# A nanobody against a Planctomycetia WGR domain protein

Our target, a WGR domain protein from Planctomycetia, had this sequence: MENLIRLAFEAHSIELNRHRHYEITVGRDLFDDWTVAIRYGRVGAGGQAQRWAAKQTADVKRLVSERLRRRLTAKKRIGCPYRLVMLDSAPGLDAAAWLPRELMARFF

Our starting nanobody, numbered sequentially along its chain, was: QVQLVETGGGLVQPGGSLRLSCTASGFTTSTSSTTWYRQAPGKQRELVAVIFSFGGGENYTDSVRGRFTISRDNTKNMVYLQMNSLKPEDTAVYYCNVYFIRSWGQGTQVTVSS

Folding the sequences together gives this model.
């Protein structure tokens, strides 16, 4: 298992006592498939995890874009927006090609 | 072994400018995304700006957009954060990070005060 891109997001509202995290990790598994791992839940709790694998990078990019768009509805759904708190990528990787630029800007 | 050193901080008046430098050894900055973070006393570290590898562009948090510019000098293997129109709320220790494994340096203190 090799991690290539990691994004972490947090949404906080003191008034609503909401403290959520959402993490996306793109990588490769032992079968040389592209992987997407997502971990999410309340900050400080165990939370939930989901994992997908795909042969094609286009499928990974599509999945990442879909999940990011869903995080943009957080203000309506949970009363506070997600913000990007960590961005990390492997050296030598063209990370911008994996991340939709205009969509990512919405989390800064 | 990869190492990062932040320099260029200081004390400036509101409206002033500073240029921070991120000096990297052990890798080439043009092939790595570089991020700037900052941490004010009593606050969580926050992401400020990113410059992507391979000419993939830049992005900024809303509070600094239009005032800060992140750039890369490939001949010196350095990444810069040019900070203009500085405000008291920009006061923080600034850190850079350039790869997957986080290794926080000591950072560079920026203080904006009249």

The site ran along the target's L84–S89 strand, through its A90–D94 loop and onto helical residues such as A96 and R101, with N3–R6 and F108 on the flanks. Every structure and binding outcome here was computed, not measured. Each candidate was built on the best design so far, which I'll call the template.

## CDR2 and its neighbours

We began with T35V and G57R. Binder T35 only grazed target L87, and G57 grazed target R101. In our computational screen, the pair was predicted to weaken binding greatly. No reliable pose emerged, so the contacts offered no explanation.

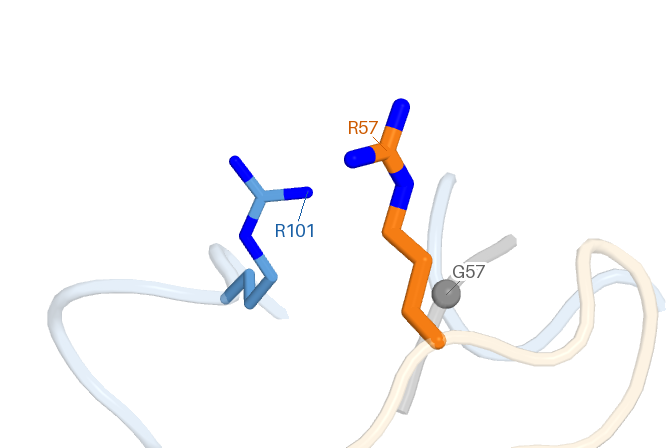
G57R beside target R101, with the old side chain gray, the new one orange and the target blue. Here and below, any dashes link polar atoms that lie close in one sampled model; only those that persist from model to model count as bonds in the text.

Next came F54K, G57R and Y99G. Binder F54 lay against target G92–D94, G57 grazed target R101, and Y99 rested on target P91. Think of this trio as a large predicted upgrade to binding; it became the template. G99 formed a backbone hydrogen bond with target S89, while binder V2 and F27 took over P91. K54 only brushed target D94, and R57 packed against R101 despite their like charges. Removing the tyrosine may have let the backbones approach, though the edits shared the credit.

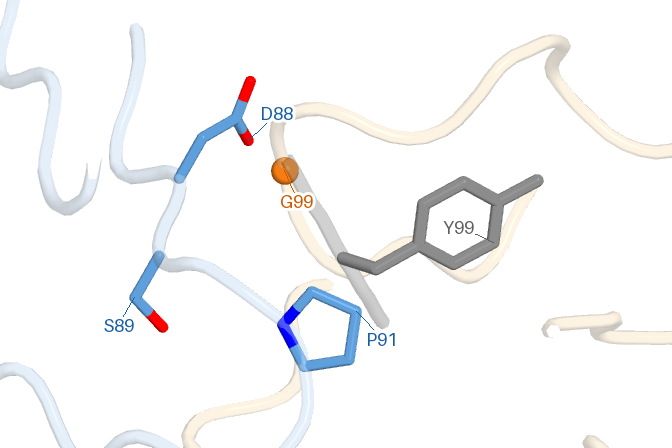
Y99G with target D88, S89 and P91.

Then we tried S30N and S53V. Binder S30 had no steady partner, while S53 packed and hydrogen-bonded with target D94. With both applied, modelled contact with the target should weaken sharply. N30 found no partner either, and V53 merely skimmed target L93 and D94. Valine has no hydroxyl to offer an aspartate, which plausibly contributed.

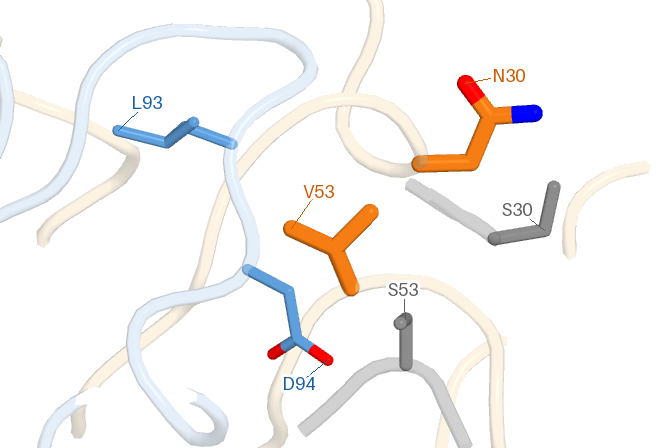
S53V and S30N with target L93 and D94.

S53E and K54R replaced that same serine and the lysine brushing target D94. Here's my read of the prediction: probably a loss in affinity. E53 bonded to the backbone of target D94 and A95, but brought its negative charge near D94's, a likely source of repulsion. R54 made no lasting contact.

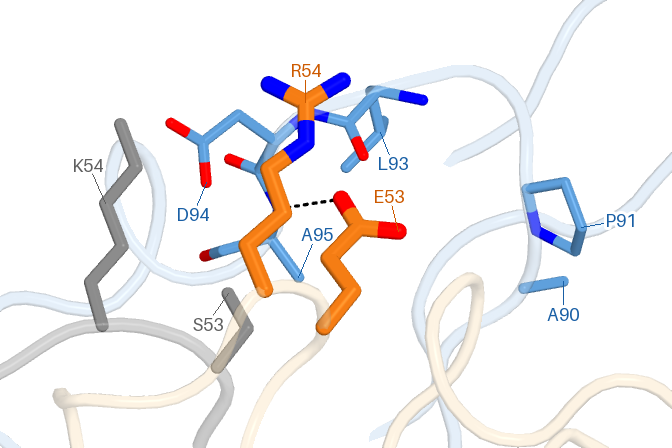
S53E and K54R with target P91, L93, D94 and A95.

G99F changed the glycine whose backbone paired with target S89. There was reason to expect much weaker binding. F99 sat on target P91, as the tyrosine had, while the S89 bond vanished and binder V2 and F27 left P91. A ring here apparently obstructed the closer fit.

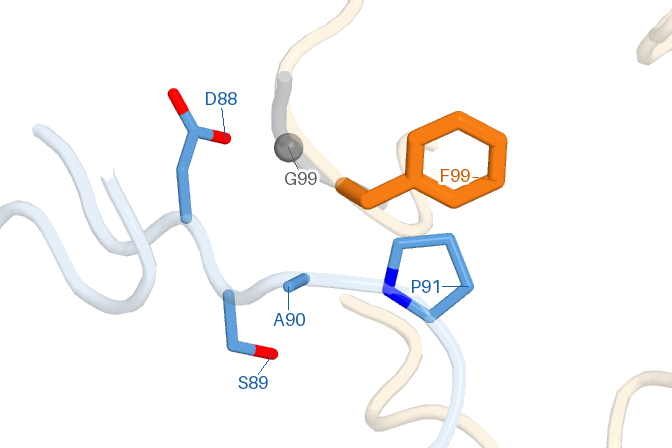
G99F with target D88 through P91.

Another candidate combined S53N, K54L and R57S, at residues that respectively bonded to target D94, brushed it, and leaned on target R101. Our screen predicted that binding would weaken greatly. N53 bonded to target L93's backbone instead, L54 packed on D94, and S57 hardly reached target A96 and R101. Losing both the serine's bonds and the arginine's reach may have outweighed the new packing.

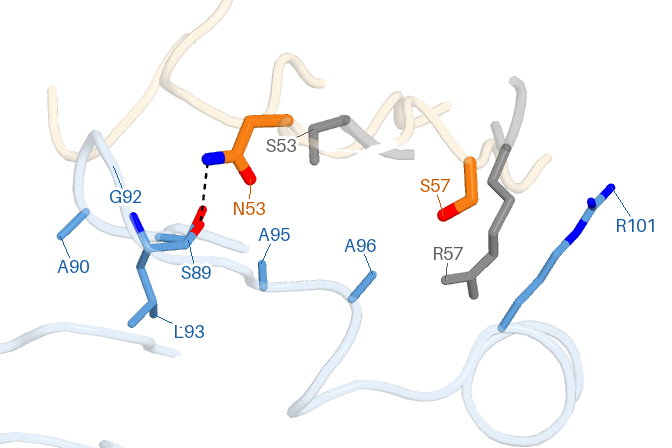
S53N and R57S with target L93, A95, A96 and R101.

## CDR1 and CDR3 along the target's loop

We moved to S32G and N97D. Binder S32 hydrogen-bonded to target G92's backbone, and N97 lightly touched target D88. Think of these as a large predicted downgrade to binding. The model found no dependable pose. A lost hydroxyl or a new acid near D88 could have been responsible.

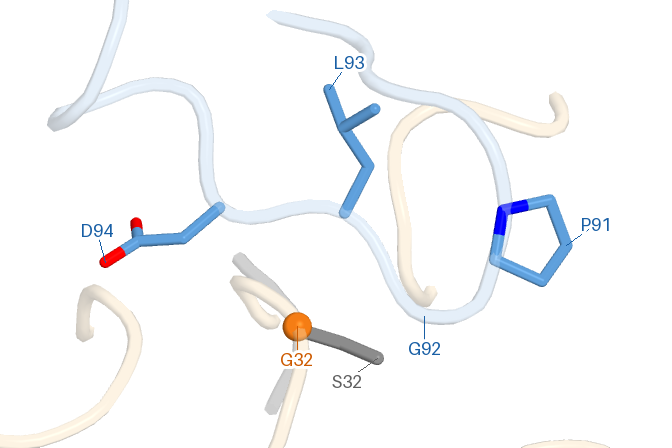
S32G, laid onto the template's pose, with target P91 through D94.

S32I alone replaced the serine that bonded to target G92. When it is applied, predicted contact with the target should weaken. I32 packed on target A90 and P91, but that bond disappeared, and binder V2 and F27 lost P91. This spot seemed to prefer a small hydrogen-bonding side chain.

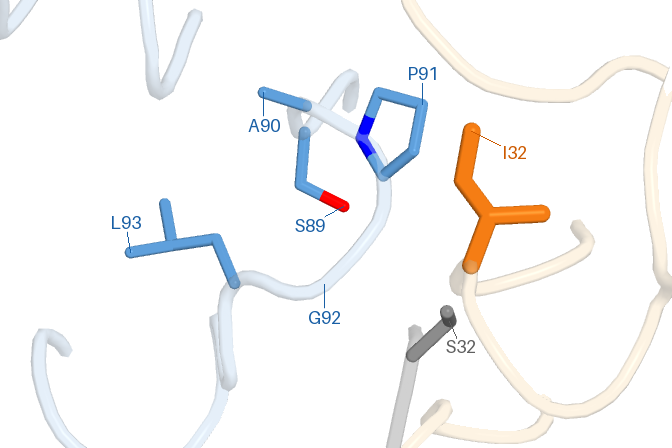
S32I with target S89 through L93.

F100S changed the CDR3 ring that spanned target N3–R6, S89 and A90. My read of the model: probably a large loss in affinity. No convincing pose remained. Serine was presumably too small to bridge those two stretches of the target.

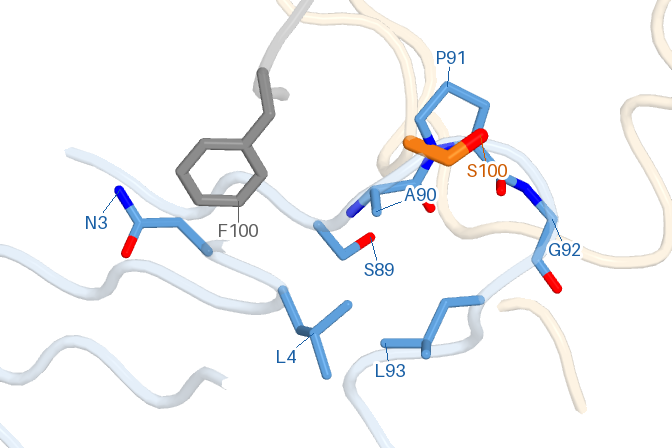
F100S, laid onto the template's pose, with target N3, L4, S89 and A90.

T29G altered a CDR1 residue with no steady target contact. There was reason to expect stronger binding, and this became the template. G29 had no steady partner either, but its neighbours rearranged: binder S30 paired backbones with target G92, and S32 traded its G92 bond for bonding and packing with target S89. Glycine's flexibility may have let the loop settle.

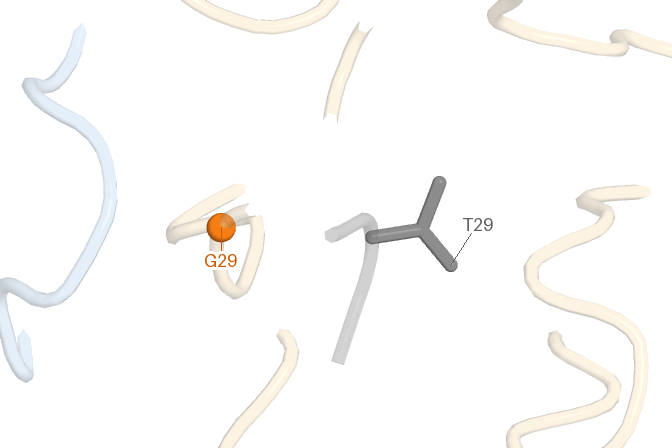
T29G, with the old binder laid onto the new pose and no target residue close enough to draw.

## The hydrophobic face and its edges

Now came T35V and V50L. Binder T35 grazed target L87, and V50 packed against target F108. In our screen, the pair was predicted to strengthen binding, and it joined the template. Both positions kept their partners, so the contacts left the gain unexplained; slightly greasier side chains may have suited this nonpolar surface. T35V and G57R, costly together at the outset, were now both aboard, a reminder that context matters.

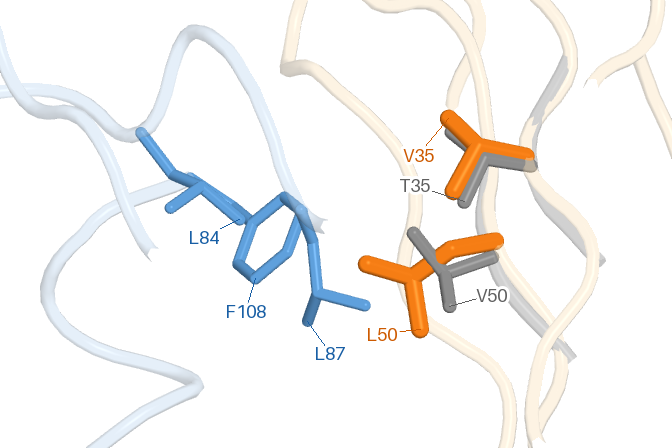
V50L and T35V with target L84, L87 and F108.

F52I and F100L swapped out two rings. Binder F52 nestled among target L87, A95, A96 and L99, while F100 covered target N3–R6 and D88–A90. Think of this as a major downgrade to predicted binding. The complex could not be placed with confidence, suggesting that hydrophobicity alone was insufficient at one or both positions.

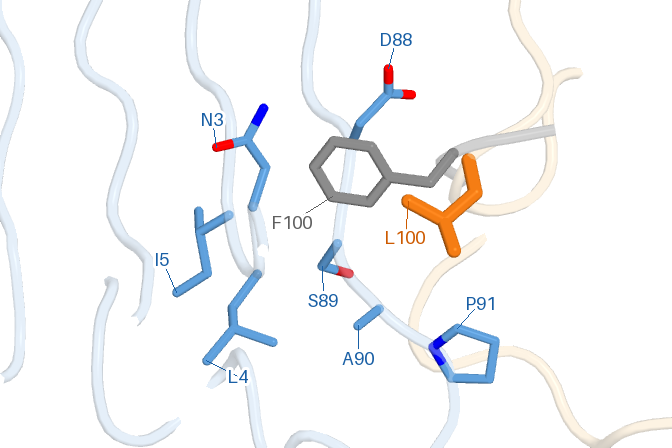
F100L with target N3–I5 and D88–P91.

We then combined S33L, R57E and F100S. Binder S33 hydrogen-bonded with target S89; R57 packed on target A96 and R101 and bonded to target L99's backbone; F100 held its broad patch. With these applied, modelled contact should weaken. The pose shifted: L33 met target L87, E57 formed a salt bridge with R101, and S100 only skimmed target D88 and S89. The salt bridge apparently could not repay the lost packing and bonds.

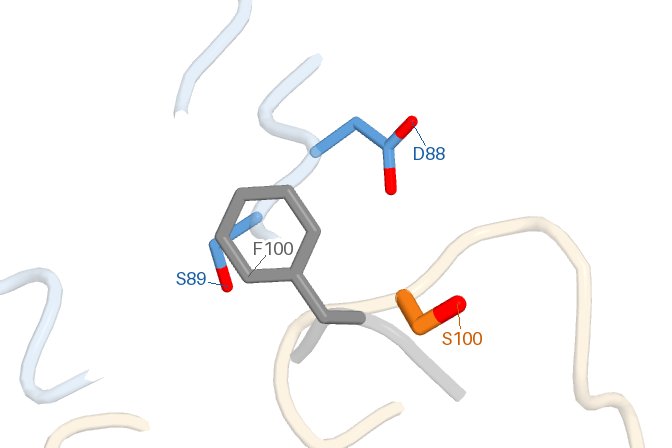
F100S with target D88 and S89, the old binder laid onto the new pose.

L50Y, K54P and F100R followed, at residues packing on target F108, on target D94, and across target N3–R6 and D88–A90, respectively. My read on the prediction: probably a steep loss in affinity. No trustworthy pose resulted. Crowding at F108, a proline-constrained loop and an arginine near target R6 were all possible causes.

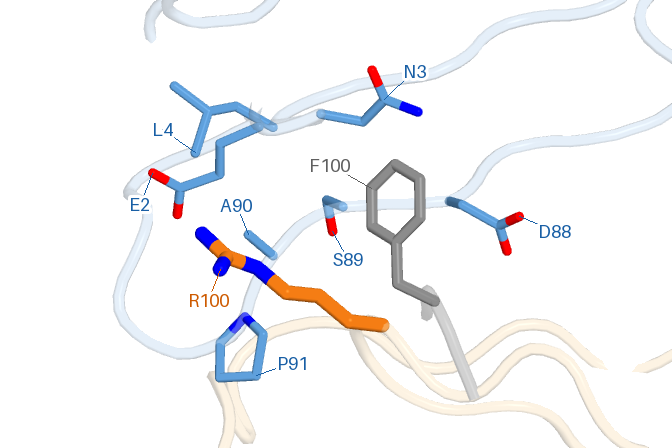
F100R, laid onto the template's pose, with target N3, L4, D88 and S89.

## Around target S89

S30N and S33Y changed serines that hydrogen-bonded with target G92 and S89, respectively. There was reason to expect far weaker binding. N30 barely reached G92. Y33 bonded to the backbone of target L87 and S89 and packed on L87 and A95, but binder S32 lost its packing on S89 and L93. The bulky ring may have pushed its neighbour aside.

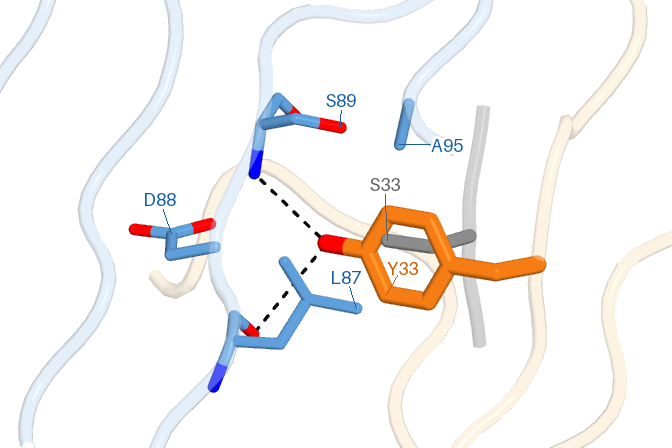
S30N was paired with S33Y, shown here with target L87, D88, S89 and A95.

S33I on its own replaced the serine bonded to target S89. Our screen predicted greatly weakened binding. With no credible pose to inspect, I inferred that a branched, nonpolar side chain suited this polar contact poorly.

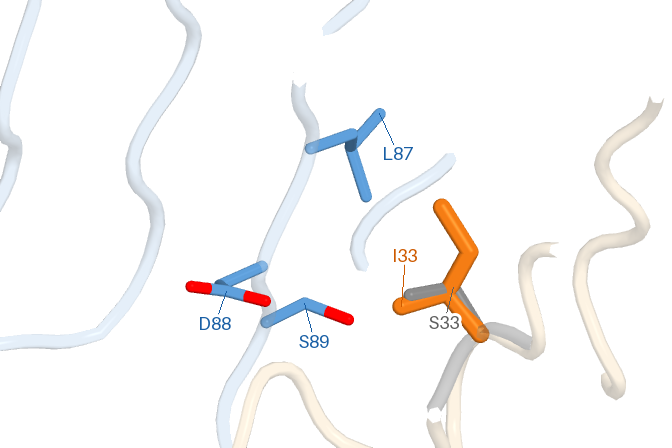
S33I, laid onto the template's pose, with target L87, D88 and S89.

R57S and F100S shortened the arginine contacting target A96, L99 and R101 and the ring covering target N3–R6 and D88–A90. Think of them as a large predicted downgrade to binding. S57 kept only R101, S100 just brushed D88 and S89, and binder S30 and S32 lost their bonds to target G92 and S89. Losing the ring probably loosened CDR1 too, though R57S may have contributed.

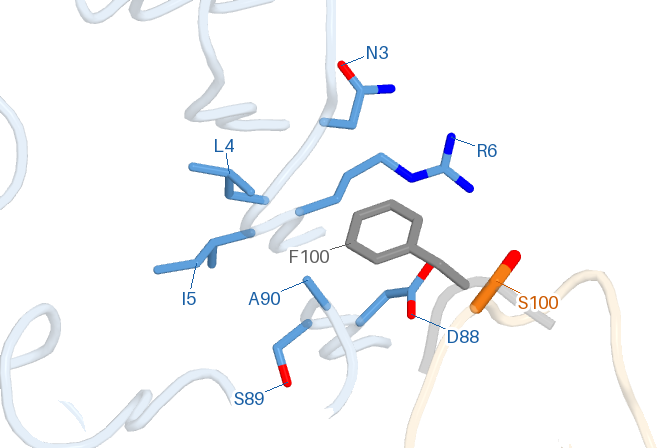
F100S with target N3–R6 and D88–A90.

## What this target wants

The best design carried T29G, T35V, V50L, F54K, G57R and Y99G. It had a confidently modelled interface and was predicted to bind far better than the start.

Its sequence was: QVQLVETGGGLVQPGGSLRLSCTASGFTGSTSSTVWYRQAPGKQRELVALIFSKGGRENYTDSVRGRFTISRDNTKNMVYLQMNSLKPEDTAVYYCNVGFIRSWGQGTQVTVSS

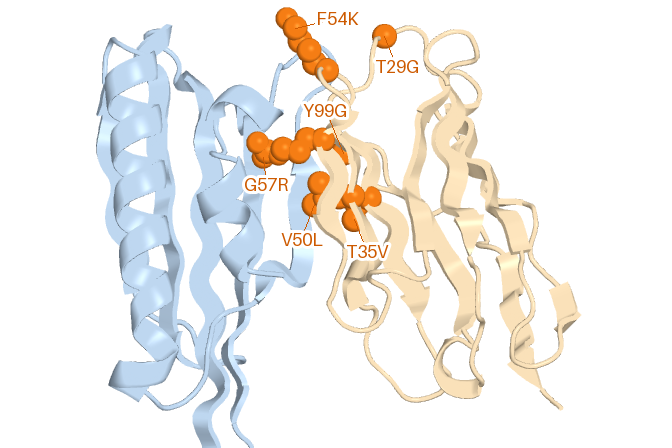
The final complex, with the target pale blue, the binder pale orange and side chains differing from the start as orange spheres.

The predictions favored phenylalanine at binder position 100, bridging target N3–R6 and D88–A90; every candidate replacing it lost ground. They favored small, hydrogen-bonding serines at binder 32 and 33, facing target S89, and glycines at 29 and 99, which probably allowed a close backbone fit.

Nonpolar side chains carried much of the rest: binder F27 on target P91, F52 among target L87, A95, A96 and L99, and L47 and L50 on target F108. Binder Y37 and S30 added hydrogen bonds to the target's backbone. R57 and S53 also looked worth keeping, although neither was tested alone.

Above all, the predictions argued against shrinking F100, putting a ring at binder 99, or crowding the CDR1 serines with bulky side chains. An acid at binder 53, beside target D94, also looked unpromising.